Side-chain replacements in a helical minibinder against an ESAT-6-like protein

The starting design was an 85-residue minibinder whose two helices, joined by a loop, lay against a largely helical face of an ESAT-6-like protein. All structures and outcomes described here were computed, with each variant judged by an interface score from a structure prediction model rather than by experiment.

Target sequence: MSGDGHIQVTFGAVNEAAMDTDSIAAQIAQQLSDLKAYLAPLVASWSGEASSDFQALQAKWDASANDLNQVLRQISQSLRTAGDNYLNTERSNKQIWG

Starting design: MKKKKEEVERIFEELLERIEKFAKKLSRLLGPLIYVPDNHHDDDDDDDDEDKRIIEDARQFVKKFEKIYEILEEFKELVIEKEEE

A model of the two together, with the target as the first chain:
Amino acid sequence: MSGDGHIQVTFGAVNEAAMDTDSIAAQIAQQLSDLKAYLAPLVASWSGEASSDFQALQAKWDASANDLNQVLRQISQSLRTAGDNYLNTERSNKQIWG
Amino acid sequence: MKKKKEEVERIFEELLERIEKFAKKLSRLLGPLIYVPDNHHDDDDDDDDEDKRIIEDARQFVKKFEKIYEILEEFKELVIEKEEE
Repeated sequence: MSGDGHIQVTFGAVNEAAMDTDSIAAQIAQQLSDLKAYLAPLVASWSGEASSDFQALQAKWDASANDLNQVLRQISQSLRTAGDNYLNTERSNKQIWG
Repeated sequence: MKKKKEEVERIFEELLERIEKFAKKLSRLLGPLIYVPDNHHDDDDDDDDEDKRIIEDARQFVKKFEKIYEILEEFKELVIEKEEE
């Protein structure tokens, strides 16, 4: 496996992936908020059981969306850590100078 | 009301498309690491602890994505059902 092109992972590529992960986490949160706002007028016309069912699903949604966002933030942090290790490795190589 | 149903379906699909785009981008970045999870038979890969963390995070992402997908499907079905009755 390690002979086949995965050596193209560089500090720039890993750092860009971390920034993209942060951006996607924010976009997902925004899209979920937009969906809730879009549905609000529709749901306002519902009553009784339909309104209660929707609110229960909304609570499940909020919890799962938060979990997903937290996992994305963990991925972003892990990518930033990997990027820092690549940078430190390059600095160590240059510091062999002396 | 049918227009509202179609708009909800479109927004749902757009959200899933964005999440799928991210999953593909992450898979491309992590593919070499994810594809070799079973070849760790020796104990000399302490250097790979960060790779294991990223792989585990990616698997958690897939699990959480599947969960939110299920919830969004329930939303879609609820909206469709109530708009028909």

The binder's first helix ran from target Leu42 and Tyr38 past Gln31 and Ile24 to Ala17. Its second helix ran back from target Asn85 and Ser78, across Leu68 and Trp61, to Trp46. Much of the contact was hydrophobic, supplemented by hydrogen bonds and a salt bridge between binder Lys64 and target Asp67. Each variant was compared with the parent sequence, the best design at that point. Residues below belong to the binder unless identified as the target's.

The first variant, with alanine in place of Val36 in the loop and proline in place of Ile54 in the second helix, ranked worse. Val36 had made no consistent target contact, whereas Ile54 had rested on target Ser78. The variant could not be placed reliably on the target. Proline lacks a backbone amide hydrogen and may have disrupted the helix, although its effect was not separated from that of the alanine.

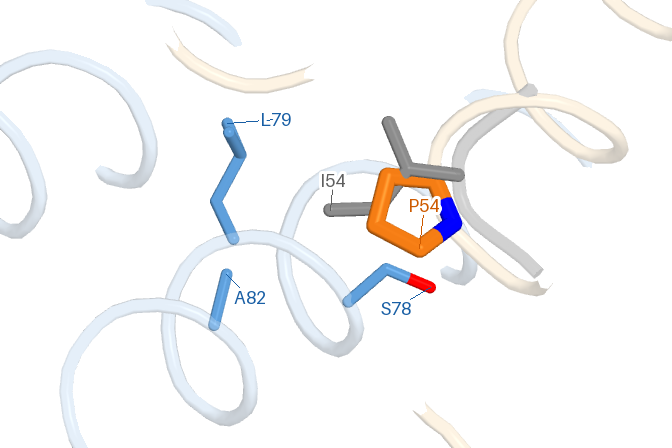
Proline in place of Ile54 near target Ser78, Leu79 and Ala82, with the old side chain gray, the new one orange and target residues blue. In every panel, a dashed line is a polar contact in that particular model; the text follows the consensus of the predictions, so the two can differ.

Methionine in place of Leu30 in the first helix, with arginine in place of Glu74 in the second, also gave a predicted loss. Leu30 had only grazed target Leu79, and Glu74 had lain against target Leu57. The variant's position on the target was uncertain, leaving no dependable contacts to show whether the more flexible methionine or the charge reversal was responsible.

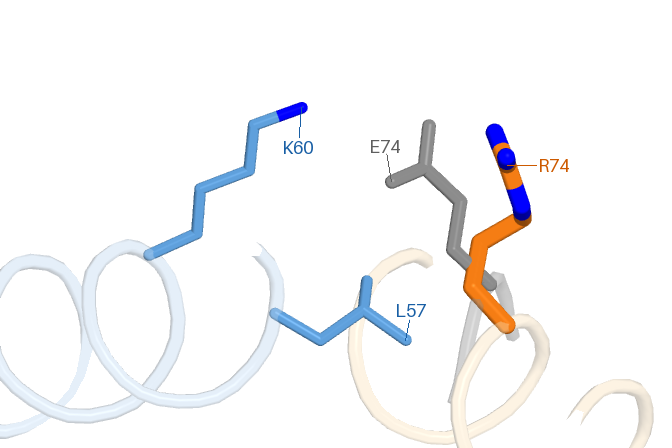
Arginine in place of Glu74, with target Leu57 and Lys60.

A variant with tyrosine in place of Phe22 in the first helix and valine in place of Phe75 in the second was predicted to bind much more tightly. Phe22 had contacted target Ile24; tyrosine kept that contact, added target Gln27 and Ile28, and formed a hydrogen bond to Gln27, which phenylalanine's side chain cannot do. Valine retained target Leu57 and Trp61 but gave up Phe54 and Gln58. Elsewhere, Ile68 gained a backbone hydrogen bond with target Ser64, and Val79 reached target Leu39. The added hydroxyl and a closer fit around the smaller valine were both plausible causes, and neither was tested alone. This variant became the parent sequence.

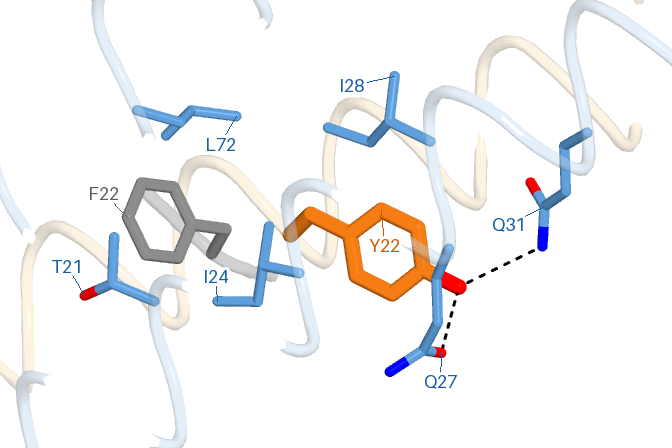
Tyrosine in place of Phe22, with target Ile24, Gln27 and Ile28 among the surrounding residues.

With histidine in place of Phe12 and lysine in place of Leu29, both in the first helix, the predicted effect was strongly negative. Phe12 had covered target Leu35 and Leu39, but the smaller, more polar histidine held no lasting contact. Lysine stayed against target Asp20, as leucine had, and added a salt bridge to it. Glu50 gained contact with target Thr81, while Val79 lost target Leu39. Uncovering the two leucines seemed the likelier cause.

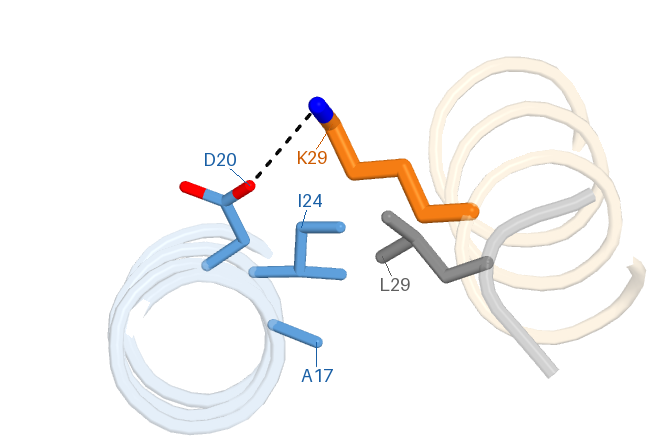
Lysine in place of Leu29, with target Ala17, Asp20 and Ile24.

Tryptophan in place of Glu74 and serine in place of Val79, both in the second helix, ranked far worse. In the parent sequence, Glu74 had met target Leu57, and Val79 had nestled against target Leu39 and Trp46. No trustworthy arrangement of the complex emerged. Serine may have been too polar for its hydrophobic neighbours, or tryptophan too bulky for its site.

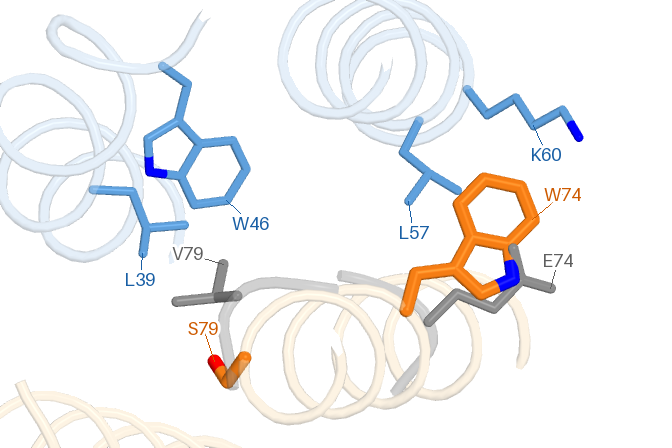
Serine in place of Val79 and tryptophan in place of Glu74, overlaid on the earlier design's pose, with target Leu39, Trp46, Leu57 and Lys60.

Isoleucine in place of Tyr35 left the ranking essentially unchanged. Neither side chain at this loop position engaged the target consistently, which suggested that the aromatic ring and its hydroxyl contributed little to the interface.

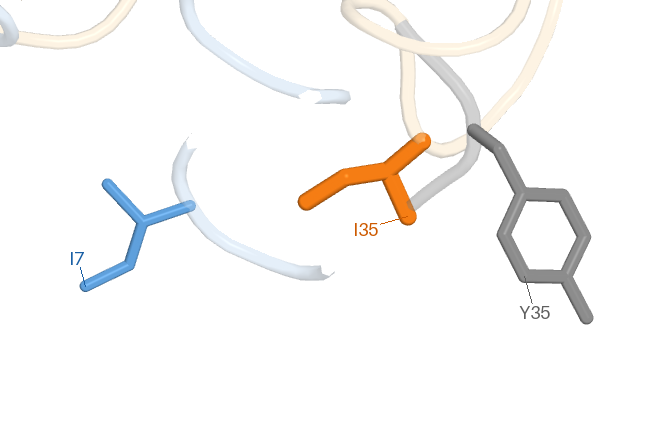
Isoleucine in place of Tyr35, with target Ile7.

The variant with arginine in place of Glu74 and tyrosine in place of Lys82, both in the second helix, was inferior by the score. Arginine still touched target Leu57, and tyrosine kept the lysine's contacts with target Trp46 and Ala50, but the backbone hydrogen bond between Ile68 and target Ser64 disappeared. Both variants carrying Arg74 had now ranked worse, possibly because a positive charge was unwelcome near target Lys60. Each included a second replacement, however, so this remained an inference.

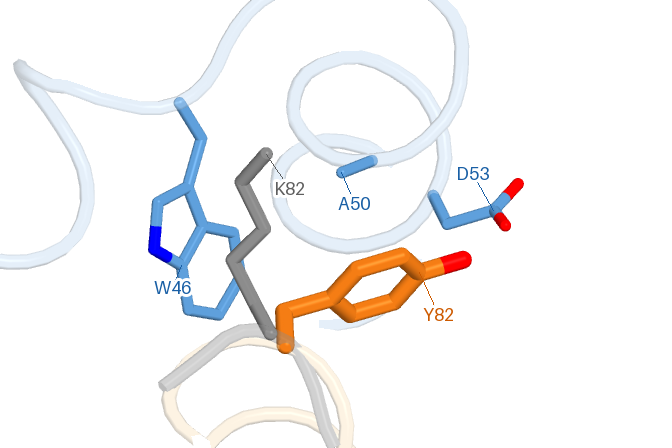
Tyrosine in place of Lys82, with target Trp46, Ala50 and Asp53.

Leucine in place of Ile19, in the first helix, produced a predicted gain. Isoleucine had merely brushed target Leu32, whereas leucine settled against target Ile28. Glu50 also picked up target Thr81, and Lys64 lost target Val71. Leucine is the same size as isoleucine but branches farther from the backbone, which probably let it meet this hydrophobic surface better. The replacement was carried forward with Tyr22 and Val75 as the new parent sequence.

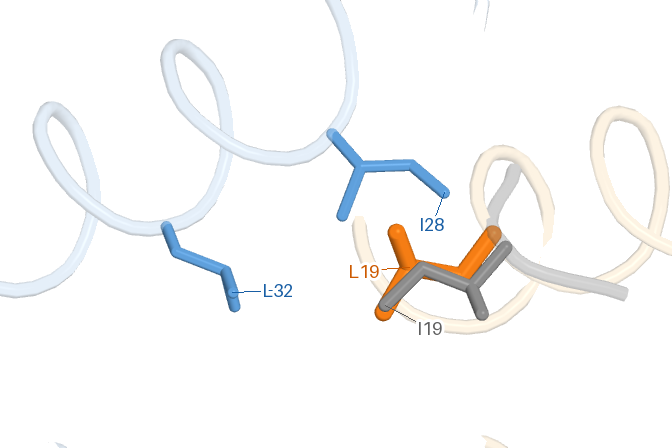
Leucine in place of Ile19, with target Ile28 and Leu32.

Phenylalanine in place of Arg18 and tryptophan in place of Tyr22, a turn apart on the first helix, gave a large predicted loss. Phenylalanine lay on target Gln31, as arginine had. Tryptophan kept target Ile24 and Gln27 but lost both the Ile28 contact and the hydrogen bond to Gln27. Lys64 regained target Val71, and Ile68 parted from target Trp61. The larger indole apparently could not reproduce tyrosine's fit, though Phe18 may have shared the blame.

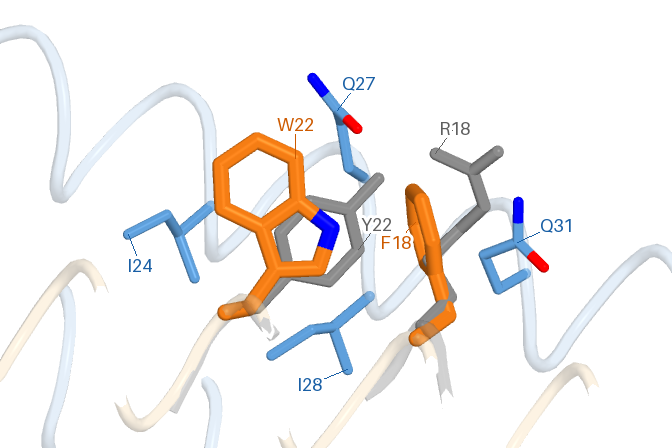
Tryptophan in place of Tyr22 and phenylalanine in place of Arg18, with target Ile24, Gln27, Ile28 and Gln31.

Serine in place of Arg53 and glutamine in place of Ile68, both in the second helix, scored about level with the parent sequence. Position 53 was marginal to the interface with either residue. Ile68 had contacted target Trp61, Ser64 and Ala65; glutamine instead lay against target Leu32, Ala65 and Leu68 and formed hydrogen bonds to Ser64 and the Ala65 backbone. Glu50 lost target Thr81. The amide's bonds may have offset the cost of placing a polar group among hydrophobic neighbours.

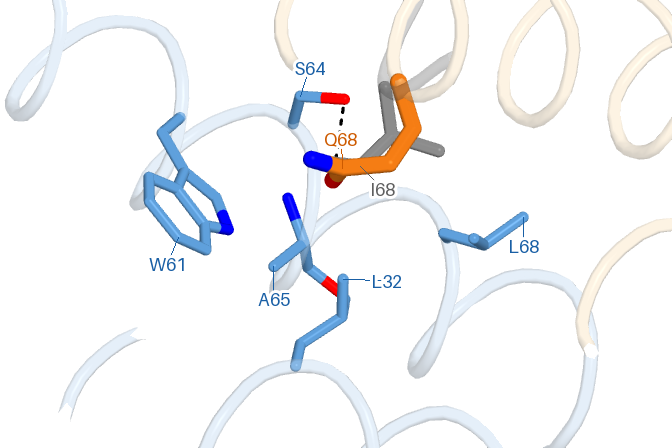
Glutamine in place of Ile68, with target Leu32, Trp61, Ser64, Ala65 and Leu68.

Arginine in place of His40 had no appreciable predicted effect. This loop position made no persistent contact before or after, so the longer, positively charged side chain presumably found no partner on the target.

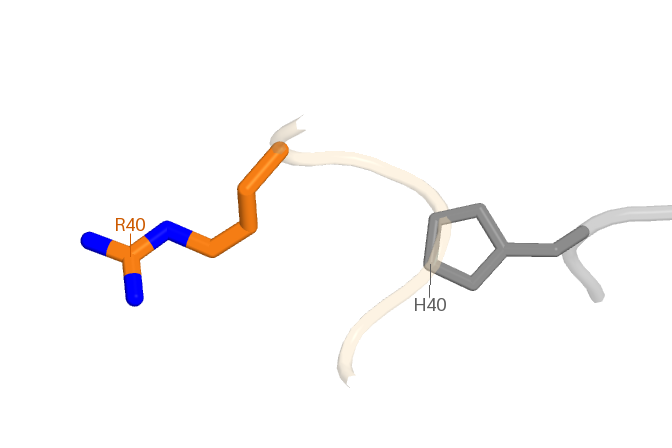
Arginine in place of His40, with the old binder overlaid on the new pose and no target residue close enough to draw.

A variant with arginine in place of Gln60 and glycine in place of Leu72, both in the second helix, was predicted to bind much more weakly. Arginine preserved the contact with target Val71 and added a hydrogen bond to target Gln74. Glycine, having no side chain, abandoned the leucine's packing against target Leu32 and Trp61. The first helix suffered too: Glu7 lost its hydrogen bond to target Tyr38, Val8 left that same ring, and Tyr22 left target Ile28. A cavity and a more flexible helix at position 72 were the most plausible explanation.

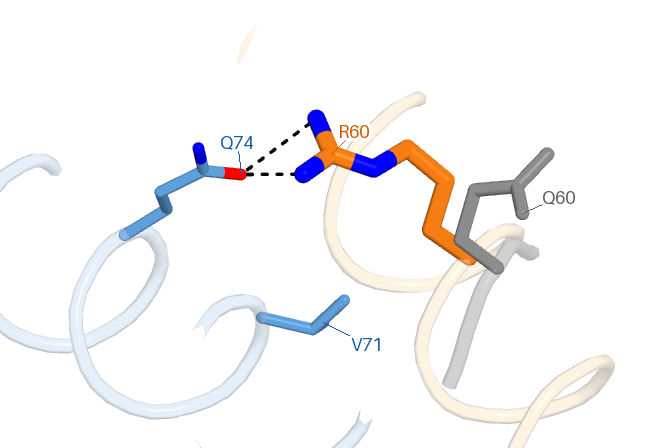
Arginine in place of Gln60, with target Val71 and Gln74.

Leucine in place of Ile71, in the second helix, ranked worse. Isoleucine had touched target Lys60 and Trp61, but leucine reached only Lys60. Val75 also lost target Trp61, Lys25 lost target Asp20, and the backbone hydrogen bond between Ile68 and target Ser64 was absent. With size and hydrophobicity conserved, the result suggested that branching close to the backbone suited the surface beside this tryptophan.

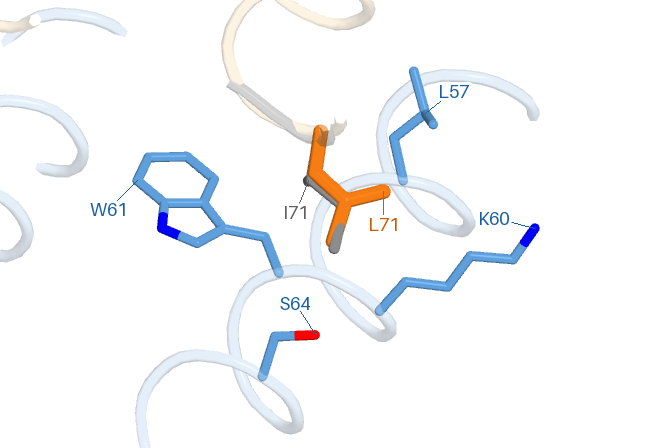
Leucine in place of Ile71, with target Leu57, Lys60, Trp61 and Ser64.

Predicted binding held roughly steady with leucine in place of Ile54. The contact at this second-helix position moved from target Ser78 to Leu79, apparently an even trade. Unlike the proline tried earlier, leucine is readily accommodated in a helix.

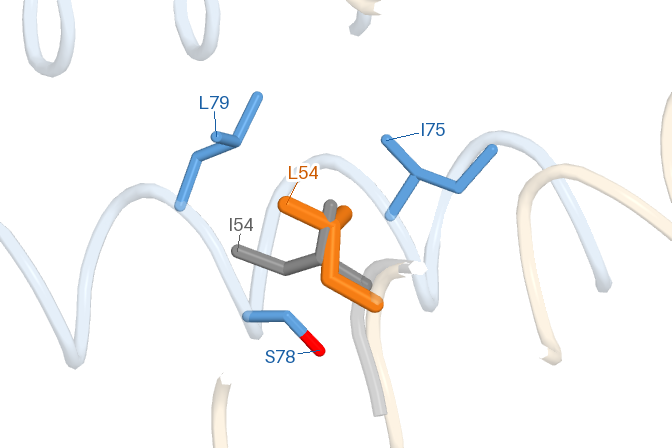
Leucine in place of Ile54, with target Ile75, Ser78 and Leu79.

Isoleucine in place of Leu29 was neither superior nor inferior by the score. Both residues rested on target Ala17 and Asp20, and Glu50 gained a contact with target Ala82. Branching seemed to matter little at this end of the first helix.

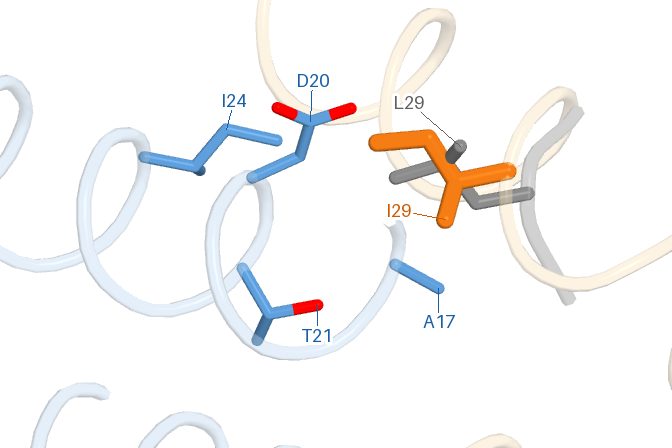
Isoleucine in place of Leu29, with target Ala17, Asp20, Thr21 and Ile24.

Lysine in place of Arg18 in the first helix, with glutamate in place of Arg53 in the second, made little difference to the ranking. Lysine only skimmed target Gln31, where arginine had packed, and glutamate lost Arg53's faint contacts with target Gln74 and Ser78. Glu50 and Ile54 also parted from target Thr81 and Ser78, respectively. These contacts therefore appeared dispensable.

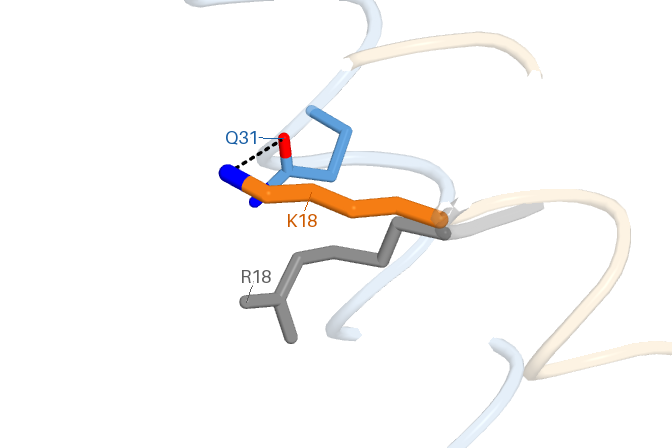
Lysine in place of Arg18, with target Gln31.

Lysine in place of Leu29 in the first helix and tyrosine in place of Lys67 in the second ranked about the same as the parent sequence. Lys29 exchanged packing on target Ala17 and Asp20 for salt bridges with target Glu16 and Asp20. Tyr67 lay against target Ser64, which the lysine had scarcely reached. Ile68 gained target Leu32 but lost Trp61 and its backbone hydrogen bond with Ser64, and Lys25 left target Asp20. Tolerance of Lys29 here pointed to His12 as the likelier cause of the earlier loss involving that lysine.

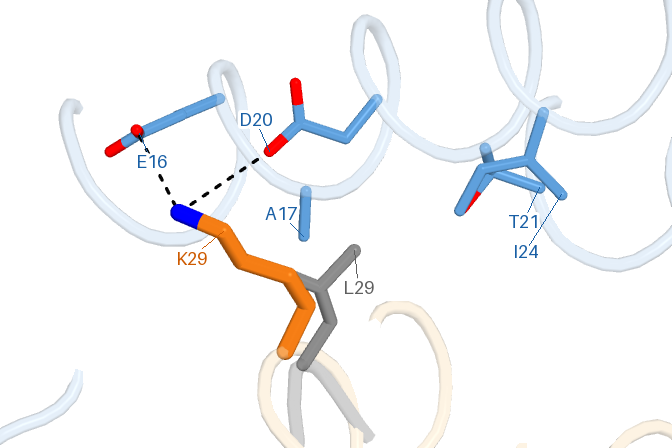
Lysine in place of Leu29, with target Glu16, Ala17 and Asp20 among the nearby residues.

The best design overall carried leucine in place of Ile19, tyrosine in place of Phe22 and valine in place of Phe75. It ranked far better than the starting design, and its interface was predicted with confidence.

Final design: MKKKKEEVERIFEELLERLEKYAKKLSRLLGPLIYVPDNHHDDDDDDDDEDKRIIEDARQFVKKFEKIYEILEEVKELVIEKEEE

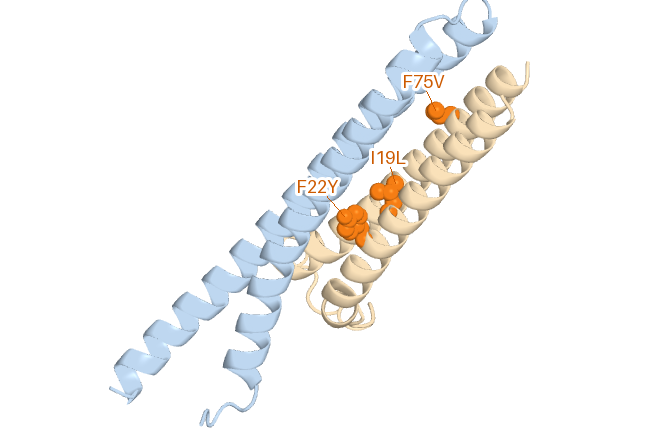
The final complex, with the target pale blue, the binder pale orange and side chains differing from the start as orange spheres.

Against this target, the predictions favored closely fitted hydrophobic side chains on both helices. On the first, these were Phe12 over target Leu35 and Leu39, Leu19 against target Ile28, and Tyr22, whose ring and hydroxyl could serve target Ile24, Ile28 and Gln27 together. On the second, they were the aliphatic Ile71, Leu72 and Val75 around target Trp61, and Val79 beside target Trp46. Only the preferences at positions 19 and 71 were isolated by single replacements. Loop positions 35 and 40 and helical positions 29, 53, 67 and 68 tolerated the alternatives tried, and extra salt bridges or hydrogen bonds did not by themselves ensure a predicted gain. The predictions argued against leucine at 71 and, on the evidence of paired replacements, against polar residues or glycine at 12, 72 and 79, proline at 54, tryptophan at 22, and arginine or tryptophan at 74.